# Shaping a nanobody against a MarR family regulator

Let us begin with a phenylalanine. It sat on a loop of our target, a MarR family transcriptional regulator from Bacillota, and offered its ring beside a helix bearing both nonpolar and charged side chains.

Here is the target sequence: MFTIEEFLRISNQMRDYYTKKIKDSFQEFNFSPNEISILIILKNNSTITTSTELKVVLGVSKTLISRSVDSLEKKGLIRICIDGKDTRIHHLRLTDRCQPVLKIIDEEIGKINRTLFYDVSVEEMKSLKQTMNKLQKRVEEGK

And here is the starting nanobody: QVQLVESGGGLVQPGRSLRLSCAASGYTLSNRLVAWYRQAPGKQRELVASILPSGKKVYADSVKGRFTISRDNGKNTVYLQMNSLKPEDTAVYYCNVVFLQYWGQGTQVTVSS

Folding the sequences together gives this model.
Amino acid sequence: MFTIEEFLRISNQMRDYYTKKIKDSFQEFNFSPNEISILIILKNNSTITTSTELKVVLGVSKTLISRSVDSLEKKGLIRICIDGKDTRIHHLRLTDRCQPVLKIIDEEIGKINRTLFYDVSVEEMKSLKQTMNKLQKRVEEGK
Amino acid sequence: QVQLVESGGGLVQPGRSLRLSCAASGYTLSNRLVAWYRQAPGKQRELVASILPSGKKVYADSVKGRFTISRDNGKNTVYLQMNSLKPEDTAVYYCNVVFLQYWGQGTQVTVSS
């Protein structure tokens, strides 16, 4: 019933759906999908602060990360801070000016989740989460 | 020569209302993401409300239902209507244009009996 190919296809369709909805909320500011993803990751993951870490998490090229970081800095949404111990390490930090943008993103994600999971029961969500955890664990073991 | 000027602050009793104004000169606010922040003594500056060019509005949970942000494009001004004021709302209120990295000087709001 669920093949790996079907799972990947559905996951891509869901990502395209999320990306488009969030971009439409900010259409006048021309956010890229990578810019939005970086903001969400930095907000939700206090231990992920460098471009190298973002590259790993997002699975995109170093060049795409660099362009997105530059664009976010020019928008005033992130700051680049040099590590206190190793000047080769640049940490990305969200700015105070990012708060309204993050609030809008959170509200859009909430709407998207309500729309996508409208008729999905609590038990179905629990089962889905358990299934995804099993698959993730097996992927990690095969590395 | 770009300036943001906050006004409308003052001393008021609990339960009363104030309307803050953020007027811009040197550029147009109609196509900007404009936000109100506040900073109480000894605390970090926090978001109060924001408005997009589309008219979409977002509020901090602590002010939702009591405060309303609005824009008057004809006057190039963004307003913050603050109803049912509480002592906890005492702070300096700042207007900010998010993508242009400007901070105004702020306007003091004091709510006390």

Residues are numbered sequentially along each chain, not by an antibody convention. Every structure and every change in binding was computed, and none was measured.

That phenylalanine was the target's Phe29, and at the start the nanobody surrounded it with Leu33 from CDR1, Pro53 from CDR2 and Phe99 from CDR3. Next door, the binder's Ala35, Tyr37, Leu47, Ser50 and Val98 gathered around the target's Pro100. Each candidate was built on, and compared with, the best design up to that point, which I will call the baseline.

## K57R

We start in CDR2 with K57R, which left computed binding about where it was. Neither the lysine nor the arginine made a lasting contact with the target, and the positive charge was conserved, so the interface presumably had little to notice. The starting design remained the baseline.

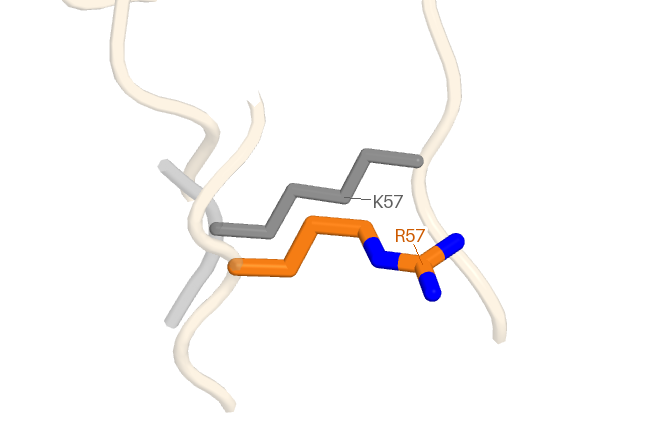
K57R is shown with no target residue near enough to draw, in the close-up colours of gray for the old side chain, orange for the new and blue for the target. These views use one predicted model apiece and draw its polar contacts as dashes; the description keeps to bonds found in a majority of the models.

## R32Q

In CDR1, R32Q was predicted to improve binding. The binder's Arg32 had no steady partner, whereas the shorter, neutral glutamine grazed the target's Phe29. Over in CDR3, Phe99 also picked up a contact with the target's Val101. Removing a charge beside this nonpolar patch may have let the loops settle more closely. Gln32 was carried forward.

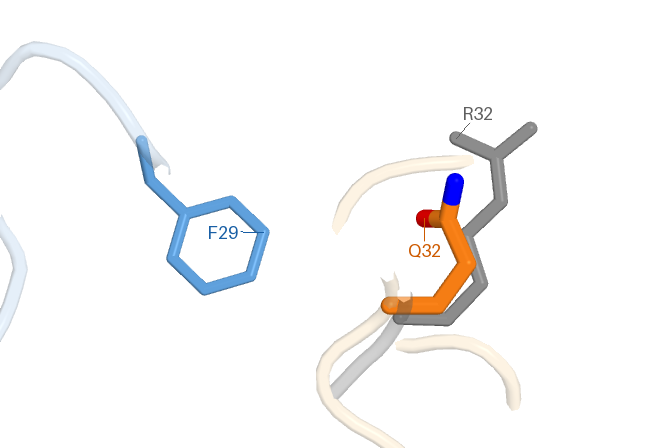
R32Q is shown beside the target's Phe29.

## S50K

With S50K in CDR2, computed binding went down sharply. The baseline's Ser50 made only light contact with the target's Pro100, and the lysine candidate could not be placed on the target with confidence. A long, charged side chain probably did not fit so near the helix. The baseline kept its serine.

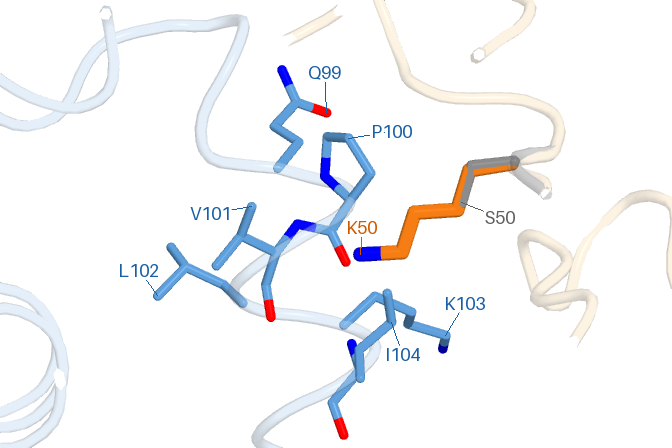
S50K is laid onto the earlier design's pose, among target residues including Pro100, Lys103 and Ile104.

## K57R with Gln32 in place

K57R came up again, now on the baseline carrying Gln32, and made no appreciable difference to predicted binding. Lysine and arginine each just brushed the target's Glu107, and neither formed a salt bridge with it. Lys57 stayed.

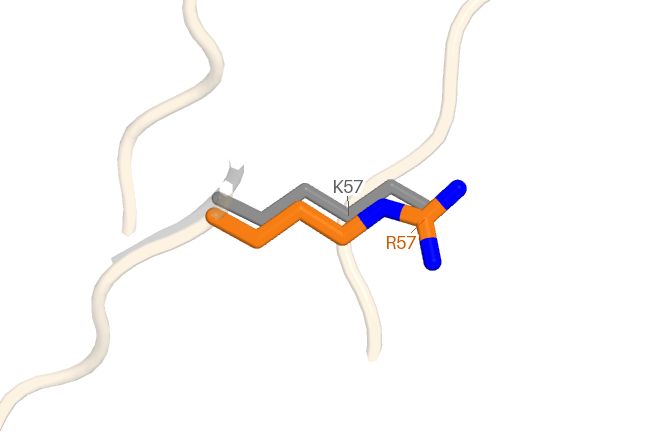
K57R is shown with no target residue close enough to be drawn.

## S50D

S50D put an acid into CDR2, and computed binding held roughly level. The pose, however, was different. Where Ser50 had lightly touched the target's Pro100, Asp50 lay against the target's Val122 and hydrogen-bonded to its backbone. So this was no evidence that the original interface could accept a charge here, since neither lysine nor aspartate had reproduced that pose. The mutation was not kept.

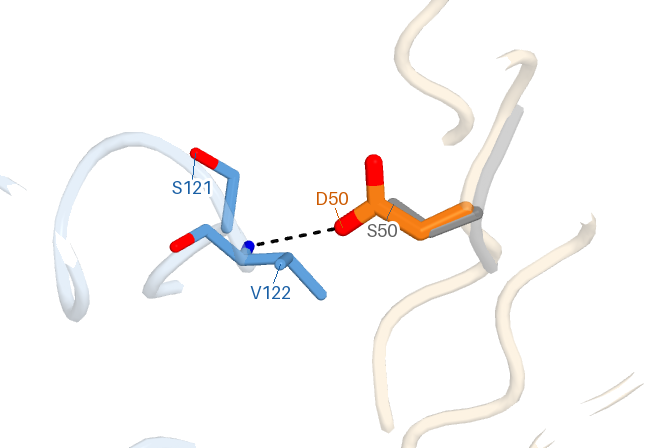
S50D is shown near the target's Ser121 and Val122, with the old binder laid onto the new pose.

## F99W

Now to CDR3, where F99W was predicted to impair binding. The binder's Phe99 had nestled among the target's Phe29, Phe31, Lys75, Leu77 and Val101. Tryptophan kept most of these neighbours and made a hydrogen bond from its backbone to the target's Arg97, but it lost Val101. I would infer that the larger ring matched this mostly nonpolar pocket less well. Phe99 was retained.

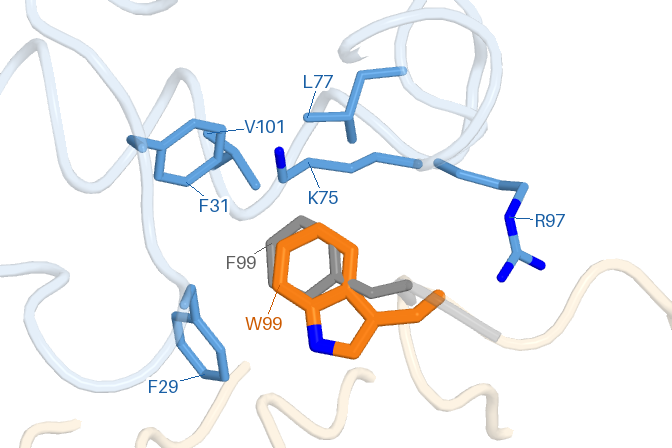
F99W is shown among the target's Phe29, Phe31, Lys75, Leu77, Arg97 and Val101.

## V98T

One position earlier, V98T left the predicted stability of the complex essentially unchanged. Threonine has nearly the shape of valine, and both rested against the target's Arg97 and Pro100 with a backbone hydrogen bond to Arg97. The binder's Tyr37 gained a contact with the target's Gln99, to no evident benefit, and the baseline stood.

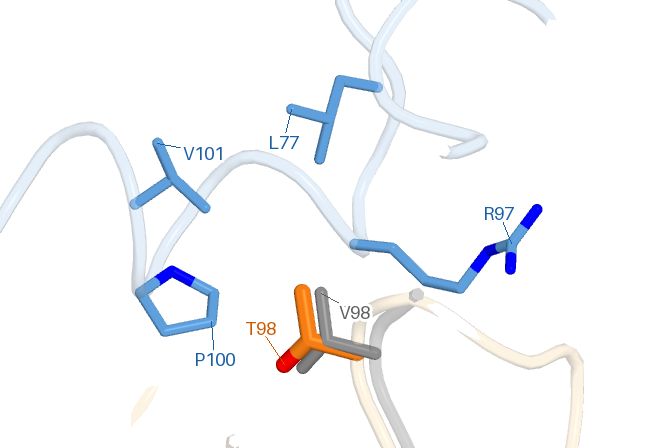
V98T is shown with the target's Leu77, Arg97, Pro100 and Val101.

## L52I, S54G and V58I

This candidate combined L52I, S54G and V58I in CDR2, and was predicted to destabilize the complex severely. In the baseline, Leu52 lay against the target's Phe29 and Ile104, Ser54 skimmed the target's Glu28, and Val58 met the target's Lys103, Ile104 and Glu107. After the mutations, no reliable pose emerged. Altered branching, extra bulk or a looser backbone could each have contributed, and this candidate could not separate them. None was kept.

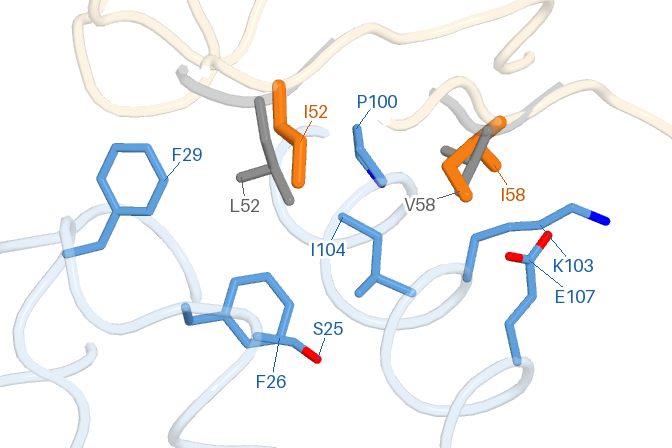
V58I and L52I are shown with target residues including Phe29, Lys103, Ile104 and Glu107.

## F99Q

Computed binding went down steeply with F99Q. Of the target pocket that had held the binder's ring, glutamine reached only Phe29. Elsewhere, the binder's Val58 lost the target's Ile104, and its Val98 no longer leaned on the target's Arg97. A new hydrogen bond from the binder's Asn96 to that arginine evidently did not compensate. Taken with the tryptophan result, this suggested a pocket suited to a nonpolar ring of phenylalanine's size, and Phe99 stayed.

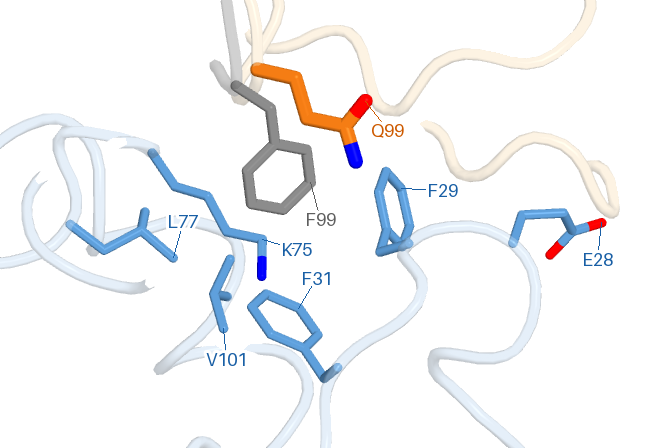
F99Q is shown with target residues including Phe29, Phe31, Leu77 and Val101.

## V58I

On its own, V58I was predicted to diminish binding. Isoleucine at this CDR2 position still met the target's Lys103 and Ile104 but lost Glu107, while the binder's Tyr37 gained the target's Gln99. An extra carbon may have been enough to hold the binder awkwardly against the helix. The setback was smaller than with the triple mutation, suggesting that L52I, S54G or both had added to that one. The baseline was unchanged.

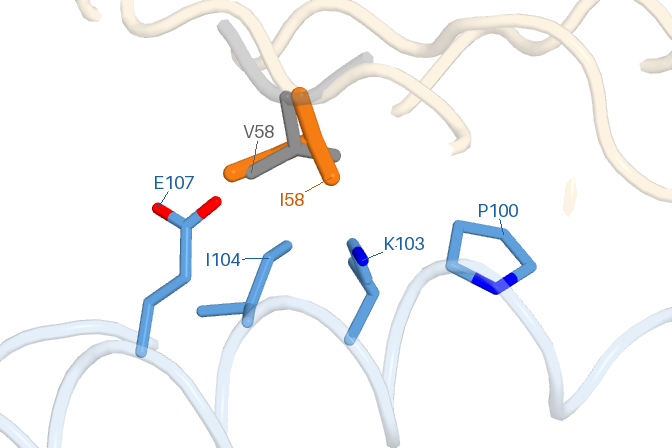
V58I is shown against the target's Pro100, Lys103, Ile104 and Glu107.

## L52Y

L52Y, also in CDR2, was predicted to impair binding greatly. Leucine had bridged the target's loop and helix by touching both Phe29 and Ile104. With tyrosine there was no trustworthy pose to inspect, so I can only suggest that a broad, rigid ring suited that space poorly. Leu52 remained.

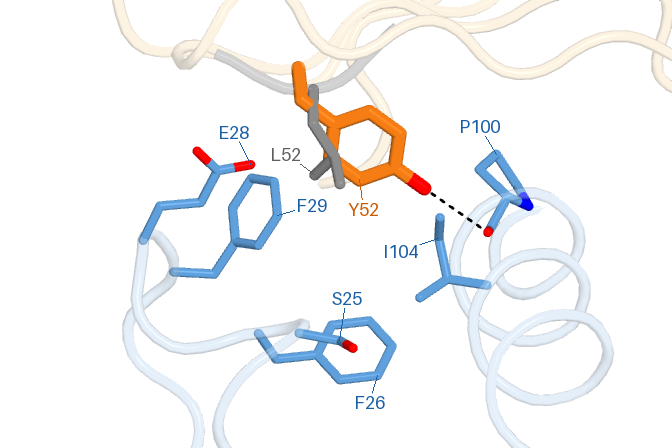
L52Y is shown with target residues including Ser25, Phe26, Phe29 and Ile104.

## S54Y

A little further along CDR2, S54Y sent computed binding down. Tyrosine made fuller contact with the target's Glu28 than serine had. The binder's Tyr37 also reached the target's Gln99, and the backbone of its Tyr59 hydrogen-bonded to the target's Lys103.

But the binder lost the salt bridge from Lys56 to the target's Glu107, and the backbone hydrogen bond from Val98 to the target's Arg97. Accommodating the ring seemed to cost more than it gained, and the mutation was dropped.

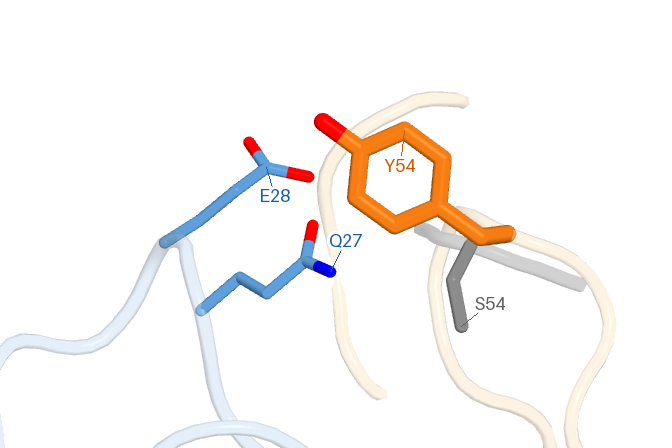
S54Y is shown beside the target's Gln27 and Glu28.

## L52R, K56S and V58F

Together, the CDR2 mutations L52R, K56S and V58F were predicted to destabilize the complex. Arg52 kept the target's Ile104 and traded Phe29 for a salt bridge to Glu28 and a hydrogen bond to the Ser25 backbone. Ser56 gave up the lysine's contact with the target's Ile104 and its salt bridges to Glu107 and Glu108. Phe58 touched only the target's Lys103.

The changes spread further. The binder's Gln101 reached the target's Lys74 and Gly76, for example, while its Asp61 lost a salt bridge to the target's Lys103. The lost charge pairs were a plausible cost, but no single mutation could be blamed, and none was carried forward.

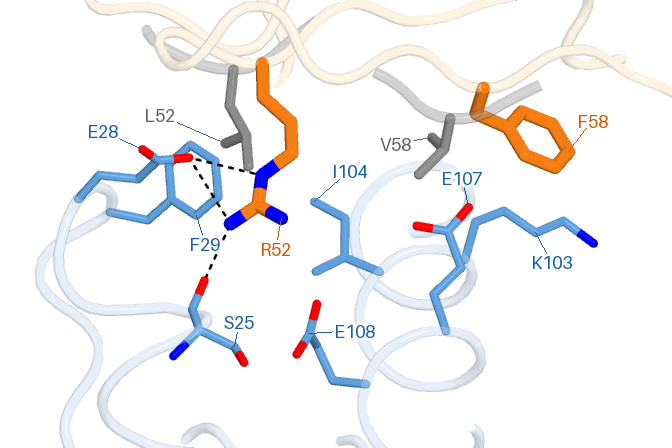
L52R and V58F are shown with target residues including Ser25, Glu28, Phe29, Lys103 and Ile104.

## L33V, Y59M and N96V

With L33V in CDR1, Y59M in CDR2 and N96V in CDR3, computed binding went down a long way. Leu33 had rested on the target's Phe29, Tyr59 had grazed the target's Lys103, and Asn96 had lain against the target's Arg97. The candidate found no dependable pose. Shortening the leucine might have uncovered Phe29, but the cause stayed unresolved, and the set was discarded.

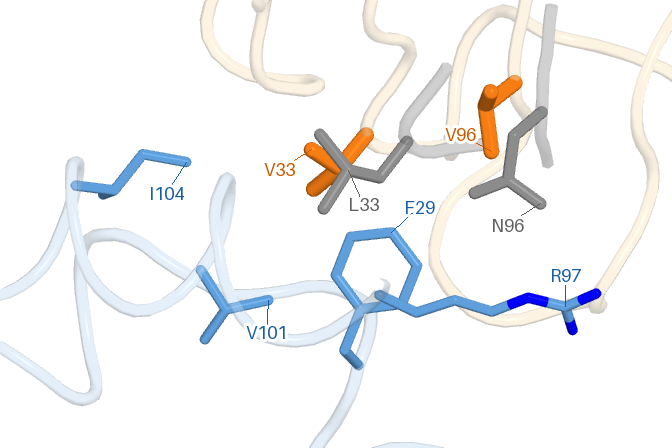
L33V and N96V are shown with the target's Phe29, Arg97, Val101 and Ile104.

## V58G

V58G removed a CDR2 side chain altogether, and was predicted to boost binding. Glycine only skimmed the target's Lys103, Ile104 and Glu107, so consider its neighbours. The binder's Ser50 now pressed against the target's Pro100 and hydrogen-bonded to its backbone, and the binder's Leu52 reached the target's Ser25.

In exchange, the binder's Leu47 lost its backbone hydrogen bond to the target's Gln99. Its Lys56 lost the salt bridge to the target's Glu107, but also escaped the like charge of the target's Lys111. Less bulk probably let CDR2 sit closer, a reading consistent with the poorer isoleucine and phenylalanine candidates. Gly58 joined Gln32 in the baseline.

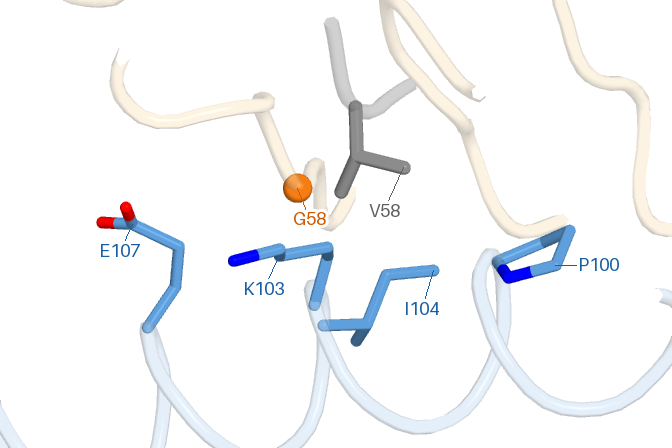
V58G is shown against the target's Pro100, Lys103, Ile104 and Glu107.

## N31A, Y59W and L100E

The combination of N31A in CDR1, Y59W in CDR2 and L100E in CDR3 was predicted to stabilize the complex. Ala31 brushed the target's Phe29 just as asparagine had, and neither leucine nor glutamate at binder position 100 had a steady partner. The visible change was at position 59, where tyrosine's glancing contact with the target's Lys103 gave way to tryptophan lying against the target's Glu107. The broad indole may have helped by covering that side chain, but no candidate isolated it. All three mutations were kept.

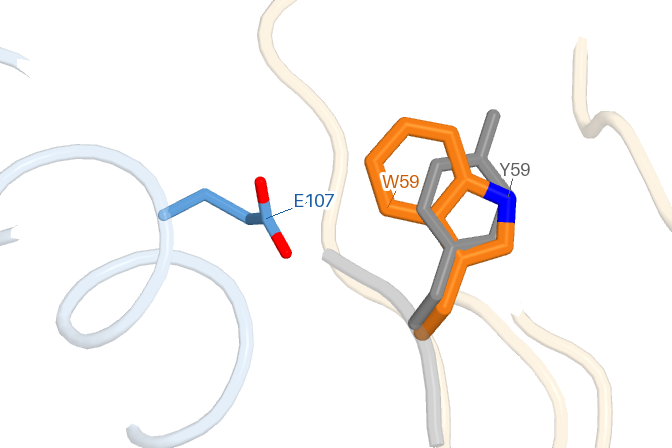
Y59W is shown beside the target's Glu107.

## The resulting design

That candidate was the best overall. It carried N31A, R32Q, V58G, Y59W and L100E, and its predicted binding was far better than at the start, with a confidently modelled interface.

Here is its sequence: QVQLVESGGGLVQPGRSLRLSCAASGYTLSAQLVAWYRQAPGKQRELVASILPSGKKGWADSVKGRFTISRDNGKNTVYLQMNSLKPEDTAVYYCNVVFEQYWGQGTQVTVSS

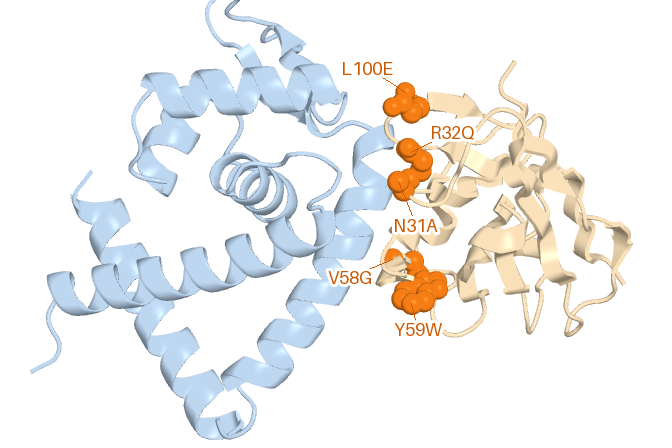
The whole final complex is shown with the target in pale blue, the binder in pale orange and the side chains that differ from the start as orange spheres.

## What this target wanted from a binder

The predictions favored close nonpolar cover for the target's Phe29, supplied by the binder's Leu33, Leu52, Pro53 and Phe99. Phenylalanine was preferred to tryptophan or glutamine at position 99, and leucine to tyrosine at 52. Nearby, at 32, neutral glutamine did better than arginine.

Along the helix, the binder's Ala35, Tyr37, Leu47 and Val98 enclosed the target's Pro100, with threonine tolerated at 98. Here the predictions favored small residues: serine at binder position 50, able to hydrogen-bond to the target's backbone, and glycine at 58. Around the edge, the binder's Arg45, Lys56 and Lys64 paired with the target's Asp96, Glu108 and Glu107, respectively, and Trp59 lay against that last glutamate, though these contributions were never tested singly.

The things to avoid in the binder, on these predictions, were a charge at position 50 if the pose was to be kept, tyrosine at 52 or 54, and added bulk at 58. What they favored was a snug fit around the target's phenylalanine, room for CDR2 to approach the helix, and positive charges facing the acidic rim.